How does a small helical protein hold on to a surface that mixes positive charges, greasy side chains and exposed backbone? Each calls for different chemistry, and any polar group stripped of its water needs a new partner. That is the problem posed by this site on a BLUF domain-containing protein from Betaproteobacteria.

Target sequence: MTITQLIYVSDLVNRDETQLAAILESAVRHNRENDISGMLLYSGGNFLQVLEGTKEQVRETYQRICRDLRHTNILILTQEEINERHFSDWSMGYRQLSEADVAQFPKYAPYFQFGFKPKDFKAKPGAALEMLKLFSKGML

Starting minibinder, 90 residues: SRALKFFKKNKKYADLIYDIMLGQFVNLARKNGDKKLLKKTYDVNNTPLSKGDKALEKFLSSDFFKNIEKKHPEFIKEVIEHSEEGIKQQ

Structures and outcomes here are computed rather than measured, with each effect coming from a comparison of predicted interfaces.

The site spans a target helix carrying Lys55, Arg59, Gln63 and Arg67, a loop ending in Asn73 and Ile74, a strand from Leu75 to Gln79, and a helical patch around Pro118 and Phe121. The binder faces it with helices 2, 3, 4 and 6. Each round is compared with the current lead, initially the starting design.

## Round 1: N27R

What happens when Asn27, on binder helix 2, becomes arginine?

Prediction: Affinity is much lower. Asn27 lies against the target's Asn73 and hydrogen-bonds to the backbone of Asn73 and Ile74. With arginine, the binder has no reliable placement. The longer side chain probably overshoots backbone groups that a short amide meets neatly.

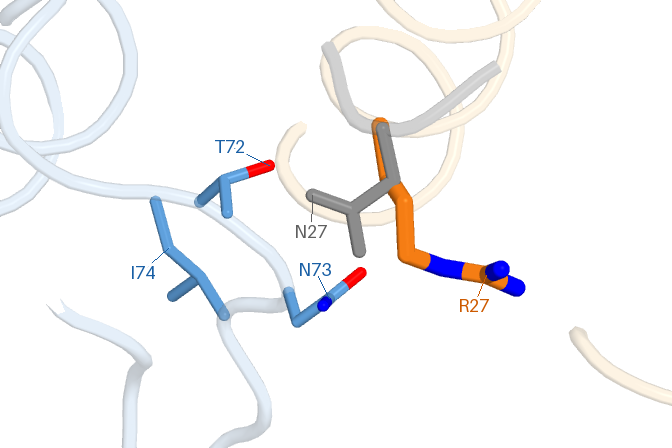
N27R overlaid on the earlier pose, with the old side chain in gray, the new one in orange, and target Thr72, Asn73 and Ile74 in blue. These views use one predicted model apiece and draw its polar contacts as dashes; the text follows the consensus of the predictions, so the two can differ.

## Round 2: G23I

How does isoleucine fare in place of Gly23, one turn away on the same helix?

Prediction: The substitution gives far lower affinity. Gly23 only grazes target Tyr62 and Cys66, and the variant's binding mode is uncertain. Glycine may be what lets the helix sit this close, leaving no room for a branched side chain.

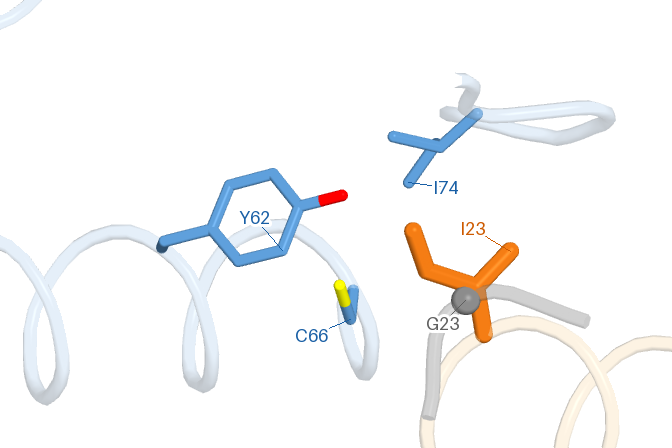
G23I beside target Tyr62, Cys66 and Ile74.

## Round 3: D15Y

What does tyrosine do in place of Asp15, earlier in binder helix 2?

Prediction: Affinity is sharply lower. Asp15 forms salt bridges with both Lys55 and Arg59 of the target. Tyrosine is bulky and neutral, and either property could explain why no convincing complex emerges.

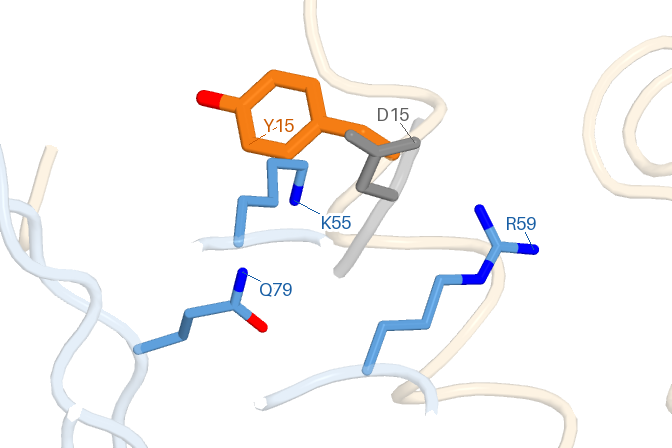
D15Y with target Lys55, Arg59 and Gln79.

## Round 4: Q24H

What if Gln24, on binder helix 2, becomes histidine?

Prediction: Affinity is higher, and Q24H joins the current lead. Glutamine hydrogen-bonds to the backbone of target Ile74, whereas histidine rests against Leu75. A flat ring covering a hydrophobic side chain seems to be worth more here than the hydrogen bond it replaces.

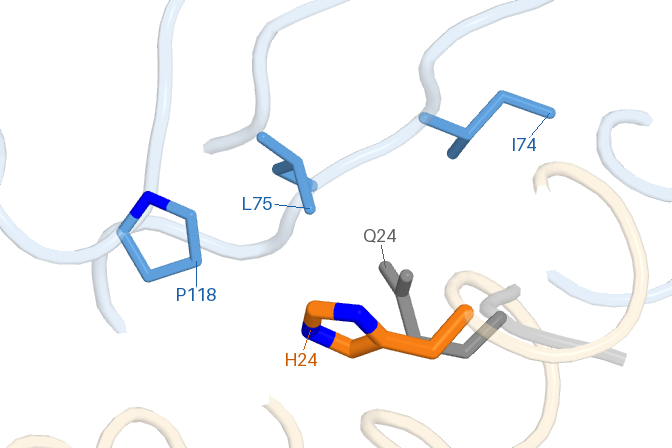
Q24H near target Ile74, Leu75 and Pro118.

## Round 5: D15L + I20R

How does binder helix 2 respond to leucine for Asp15 and arginine for Ile20?

Prediction: The pair has much lower affinity. In the current lead, Asp15 pairs with target Lys55 and Arg59, while Ile20 touches target Ile76. The variant, which cannot be placed with confidence, removes a complementary charge and puts a charge at a hydrophobic contact. Either could be responsible.

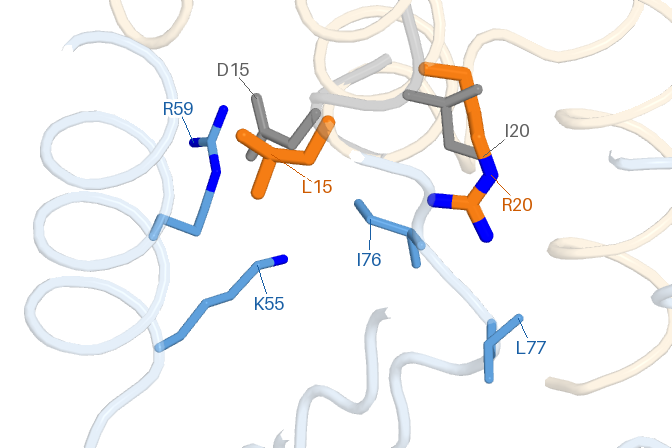
D15L + I20R superimposed on the earlier pose, with target Lys55, Arg59, Ile76 and Leu77.

## Round 6: H82V

On binder helix 6, what comes of exchanging His82 for valine?

Prediction: Affinity is far lower. His82 nestles against target Leu75, Ile76 and Pro118 and hydrogen-bonds to the Ile76 backbone. Valine has less reach and no polar group, which may be why the binder finds no clear position.

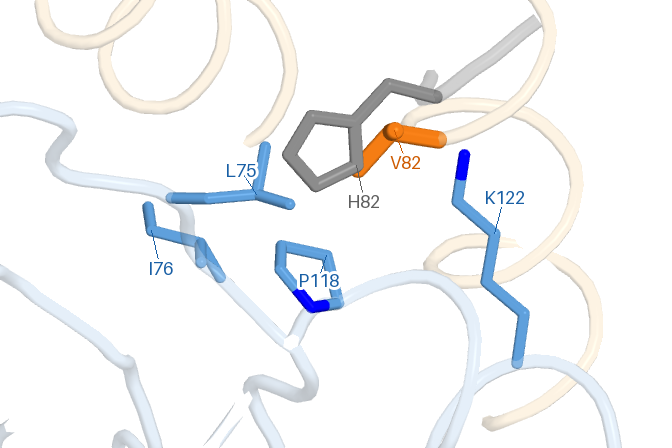
H82V among target Leu75, Ile76, Pro118 and Lys122.

## Round 7: N27L + H82V

What if that valine is combined with leucine in place of binder Asn27?

Prediction: Again, affinity is much lower. The side chains that bond to the target backbone at Asn73, Ile74 and Ile76 are gone, and the complex is poorly defined. Since H82V is so costly alone, this says little about the leucine.

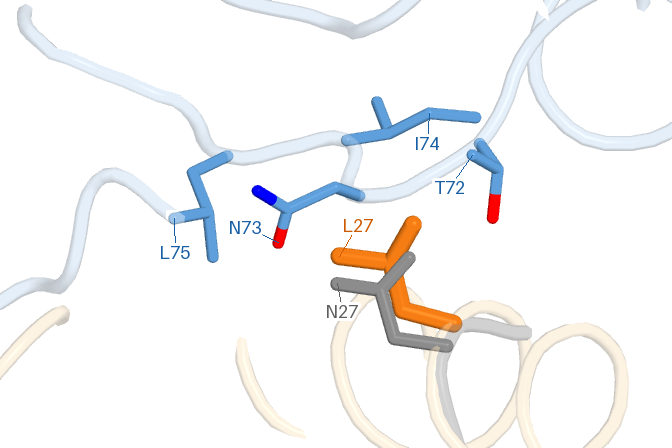
N27L laid over the earlier pose, with target Thr72 through Leu75.

## Round 8: E85S

Does it matter if Glu85, on binder helix 6, shrinks to serine?

Prediction: Affinity is about the same, and the current lead keeps glutamate. Glu85 merely brushes target Lys122, and serine makes no lasting contact. Opposite charges can evidently be neighbors without contributing much.

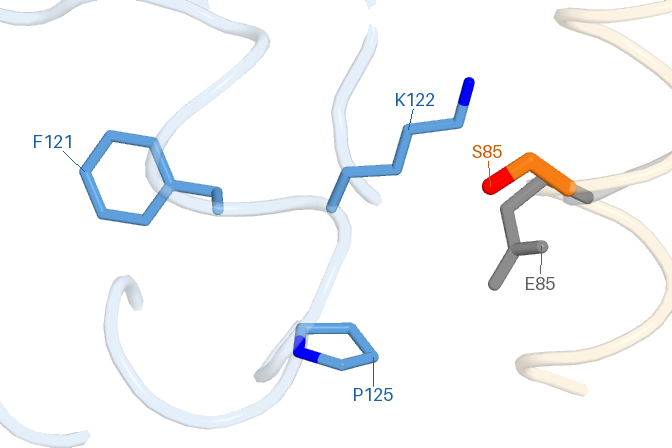
E85S with target Phe121, Lys122 and Pro125.

## Round 9: D15S + N27D

What if a negative charge moves along binder helix 2, with serine replacing Asp15 and aspartate replacing Asn27?

Prediction: Affinity comes out far lower. The variant has no dependable binding mode. Serine cannot form the salt bridges to target Lys55 and Arg59. Aspartate resembles asparagine in shape, but cannot donate a hydrogen bond to the target backbone at Asn73 or Ile74. The two effects cannot be separated here.

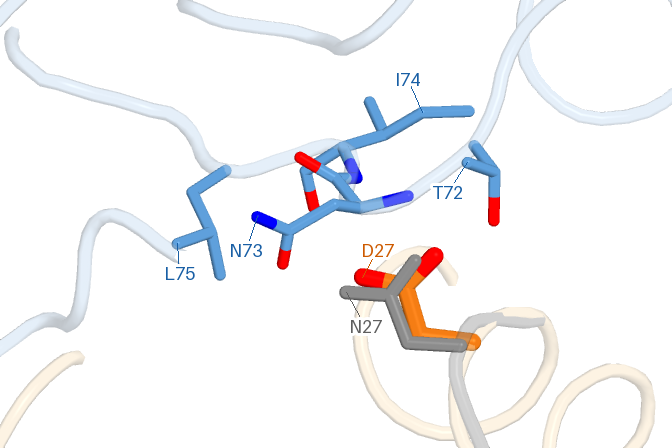
N27D overlaid on the earlier pose beside target Thr72 through Leu75.

## Round 10: R30D + L49N

How does the binder fare with aspartate for Arg30 on helix 2 and asparagine for Leu49 on helix 4?

Prediction: Together they give much lower affinity. Arg30 hydrogen-bonds to the backbone of target Cys66, Asp68 and His71 and lies against Leu69, while Leu49 only skims target Arg59 and Gln63. The variant's placement is unclear. Losing arginine's reach and donor groups is a plausible cause, though neither substitution is tested alone.

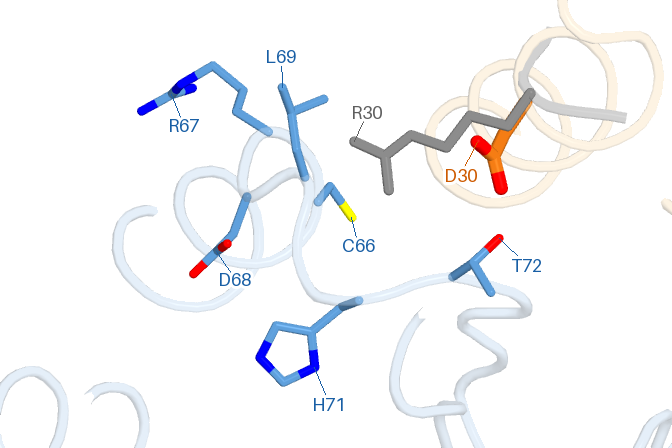
R30D superimposed on the earlier pose, with target residues including Cys66, Asp68, Leu69 and His71.

## Round 11: H82M

What does methionine make of the binder's His82 position?

Prediction: Affinity is lower by a wide margin. Methionine is long enough, in principle, to reach target Leu75, Ile76 and Pro118, yet no trustworthy complex results. Taken with valine, this suggests that hydrophobicity cannot replace histidine's ring shape or its bond to the Ile76 backbone.

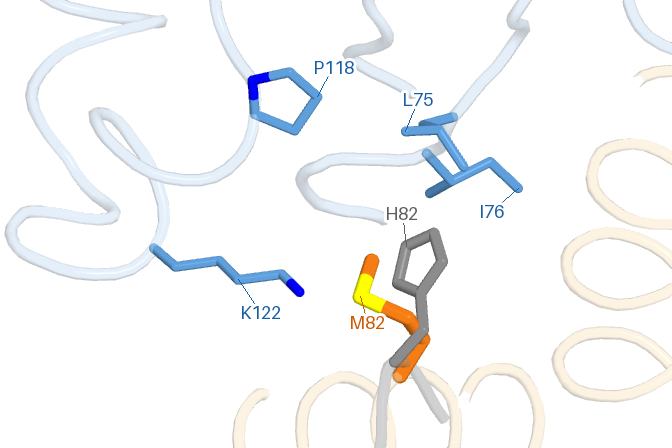
H82M with target Leu75, Ile76, Pro118 and Lys122.

## Round 12: N27V

How does valine compare with asparagine at binder position 27?

Prediction: Valine gives far lower affinity. It is close to asparagine in size, but its side chain cannot hydrogen-bond to target Asn73 and Ile74, and the binder's position becomes uncertain. Being compact is apparently not enough.

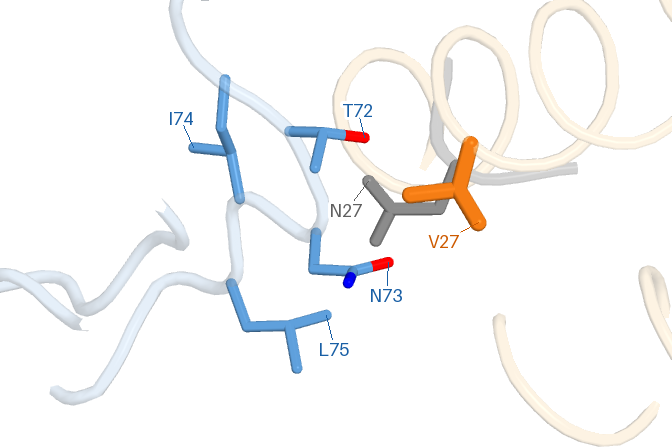
N27V next to target Thr72, Asn73, Ile74 and Leu75.

## Round 13: I20W + N27I

What follows when binder Ile20 becomes tryptophan and Asn27 becomes isoleucine?

Prediction: Affinity is much lower. No well-defined complex appears. Tryptophan may crowd target Ile76, where Ile20 sits, and isoleucine at position 27 gives up the bonds to the target loop. Given the valine result, the latter might suffice.

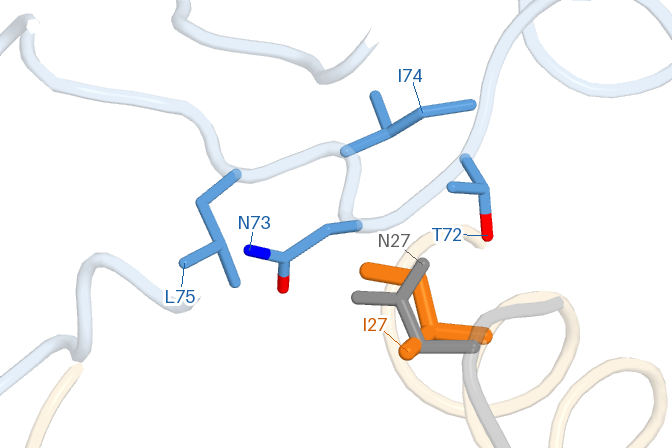
N27I laid over the earlier pose, near target Thr72 through Leu75.

## Round 14: G86L

What happens when Gly86, on binder helix 6, becomes leucine?

Prediction: Leucine brings higher affinity, and the current lead now carries Q24H + G86L. Glycine has no stable contact, whereas leucine reaches target Ile76 and Leu77. Covering this hydrophobic stretch of strand seems to outweigh the loss of binder Arg30's hydrogen bond to the target Cys66 backbone. Unlike Gly23, this glycine appears to have usable space beside it.

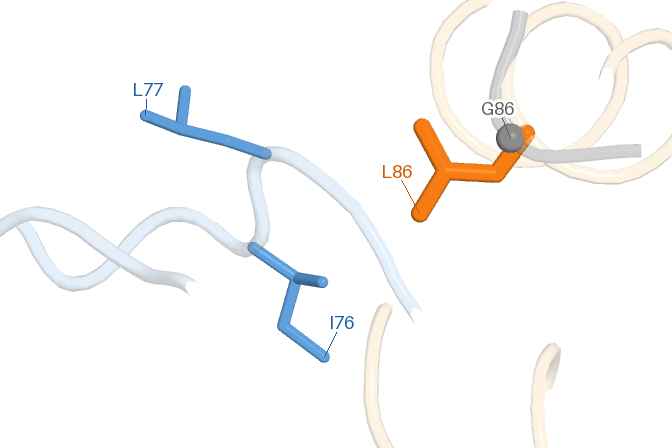
G86L with target Ile76 and Leu77.

## Round 15: S50K + E85V

What is the effect of lysine for Ser50 on binder helix 4, together with valine for Glu85?

Prediction: Affinity is essentially unchanged, and neither substitution is kept. Ser50 has a glancing contact with target Arg59, and lysine has no persistent partner. Position 85 shifts from target Lys122 to Phe121, while binder His82 picks up contact with target Pro118. These changes may be minor, or may cancel.

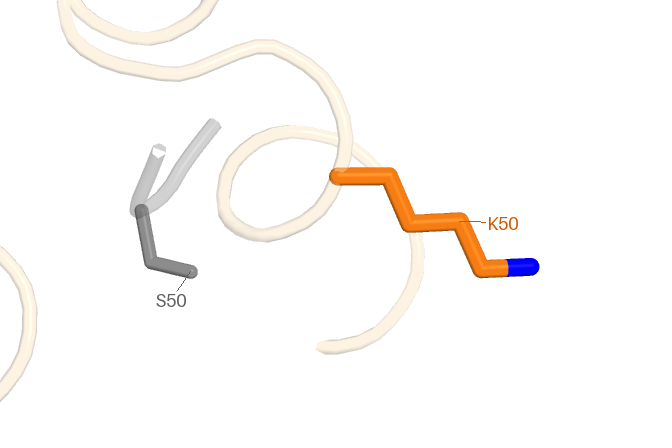
S50K with the old binder overlaid on the new pose, and no target residue near enough to draw.

## Round 16: N45I + G52Q

What if Asn45 on binder helix 3 becomes isoleucine and Gly52 on helix 4 becomes glutamine?

Prediction: Affinity is higher, and both enter the current lead. Asn45 touches target Gln63, and isoleucine extends that contact to Arg67. Where Gly52 has no regular partner, glutamine hydrogen-bonds to target Arg59 and Gln63. Long polar side chains offer both a carbon stem to lean on and a tip to bond with, and this pair may exploit both.

Elsewhere, binder Asn27 gains contact with target Ile74 and binder Leu49 with target Glu56, while binder Leu22 loses its contacts with target Gln63 and Cys66. Neither substitution can take the credit alone.

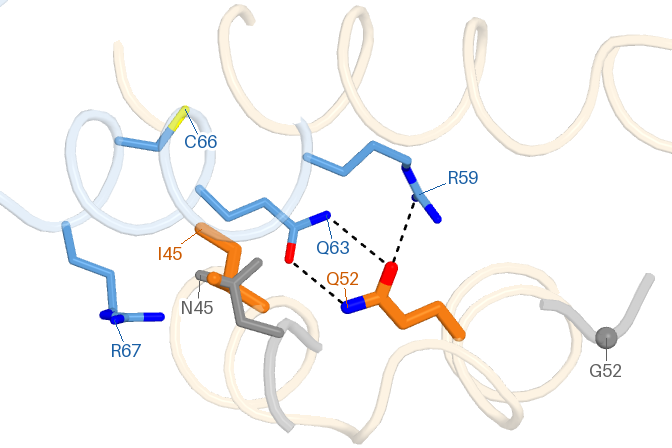
N45I + G52Q along target Arg59, Gln63, Cys66 and Arg67.

## Round 17: D15M + E78G

How does the binder do with methionine for Asp15 and, on helix 6, glycine for Glu78?

Prediction: Its affinity is far lower. Methionine still lies against target Lys55 and Arg59, but the salt bridges vanish. Glu78's faint contact with target Lys117 and Pro118 goes too, as does the packing of binder Asn27 and His82 against target Ile74 and Leu75, respectively. Lost charge fits every variant at position 15, although glycine could also loosen helix 6.

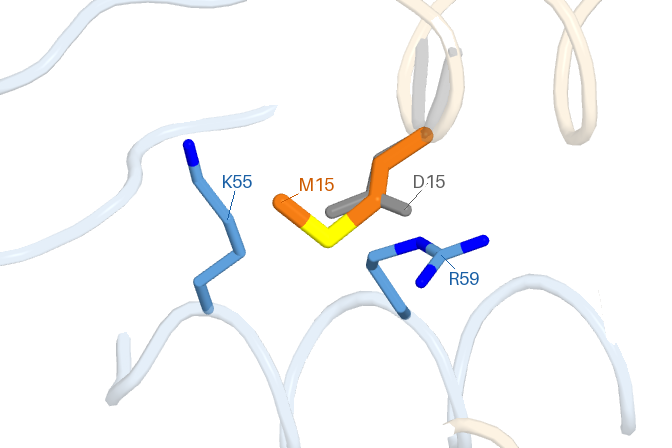
D15M beside target Lys55 and Arg59.

## Round 18: N27E

What does glutamate do in place of binder Asn27?

Prediction: It leaves affinity much lower. Glutamate keeps a bond to the target's Asn73 backbone and adds one to Thr72, but no longer bonds to or rests on Ile74. Longer than asparagine and lacking its donor group, it probably cannot match the loop in the same way.

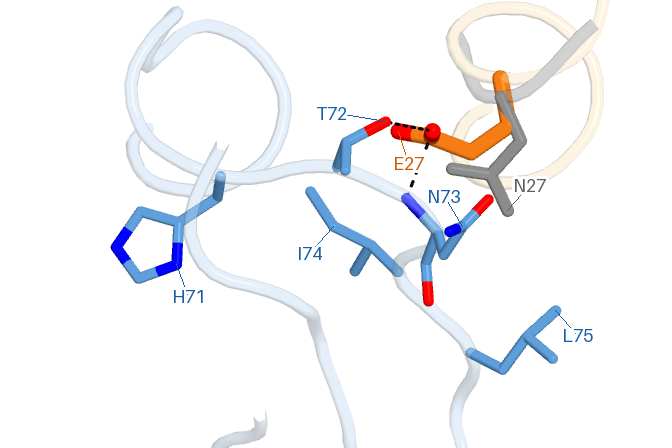
N27E with target His71 through Leu75.

## Round 19: L49V

What if Leu49, on binder helix 4, is shortened to valine?

Prediction: Affinity holds roughly level, and leucine stays. Leu49 lies across target Glu56, Arg59 and Glu60, while valine scarcely reaches Arg59. The backbone of binder Asp15 gains a hydrogen bond to Arg59. The contacts do not settle whether this compensates or the lost packing simply matters little.

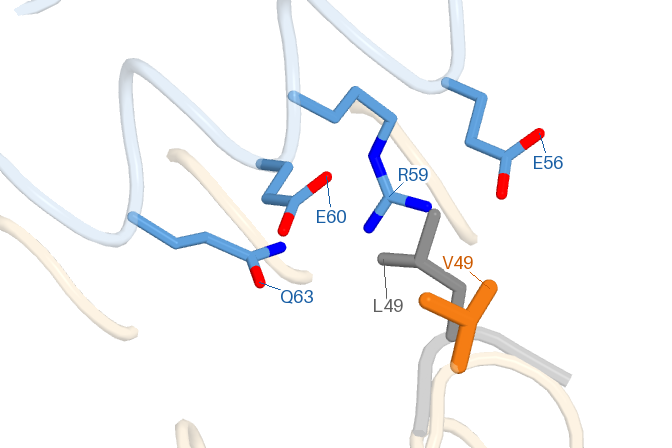
L49V near target Glu56, Arg59, Glu60 and Gln63.

## The resulting design

The best design of the series carries Q24H + N45I + G52Q + G86L. Its predicted affinity is much higher than that of the starting design, and its interface is modelled with confidence.

Final sequence: SRALKFFKKNKKYADLIYDIMLGHFVNLARKNGDKKLLKKTYDVINTPLSKQDKALEKFLSSDFFKNIEKKHPEFIKEVIEHSEELIKQQ

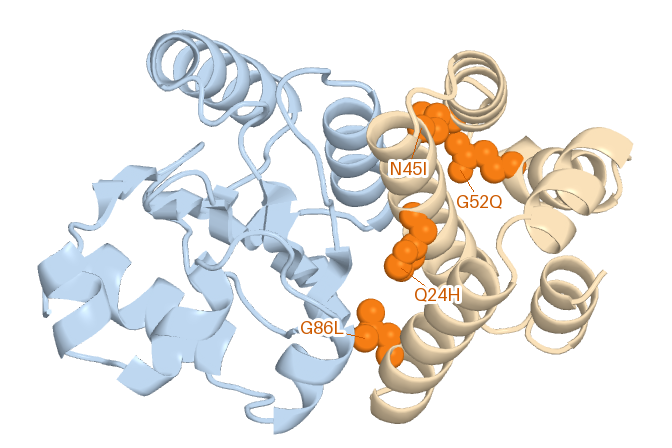
The whole final complex, with the target in pale blue, the binder in pale orange, and side chains that differ from the start as orange spheres.

## What this target wants

The predictions favor polar side chains matched closely to the target's backbone and charges. On the binder, that means asparagine at 27 for the backbone of target Asn73 and Ile74, histidine at 82 for the strand at Ile76, and aspartate at 15 for Lys55 and Arg59. Glycine is favored at 23, where space appears tight. Binder Ile20 and Arg30 also look worth keeping, though they are only changed in pairs.

Around this core, predicted affinity is higher with histidine at 24, leucine at 86 against target Ile76 and Leu77, and the combination of isoleucine at 45 and glutamine at 52 along the target helix. Binder positions 49, 50 and 85 show some tolerance.

The predictions argue against removing the charge at 15, adding bulk at 23, or trading His82 for a purely hydrophobic side chain. They are most consistent about Asn27, where basic, acidic and hydrophobic replacements all fare badly.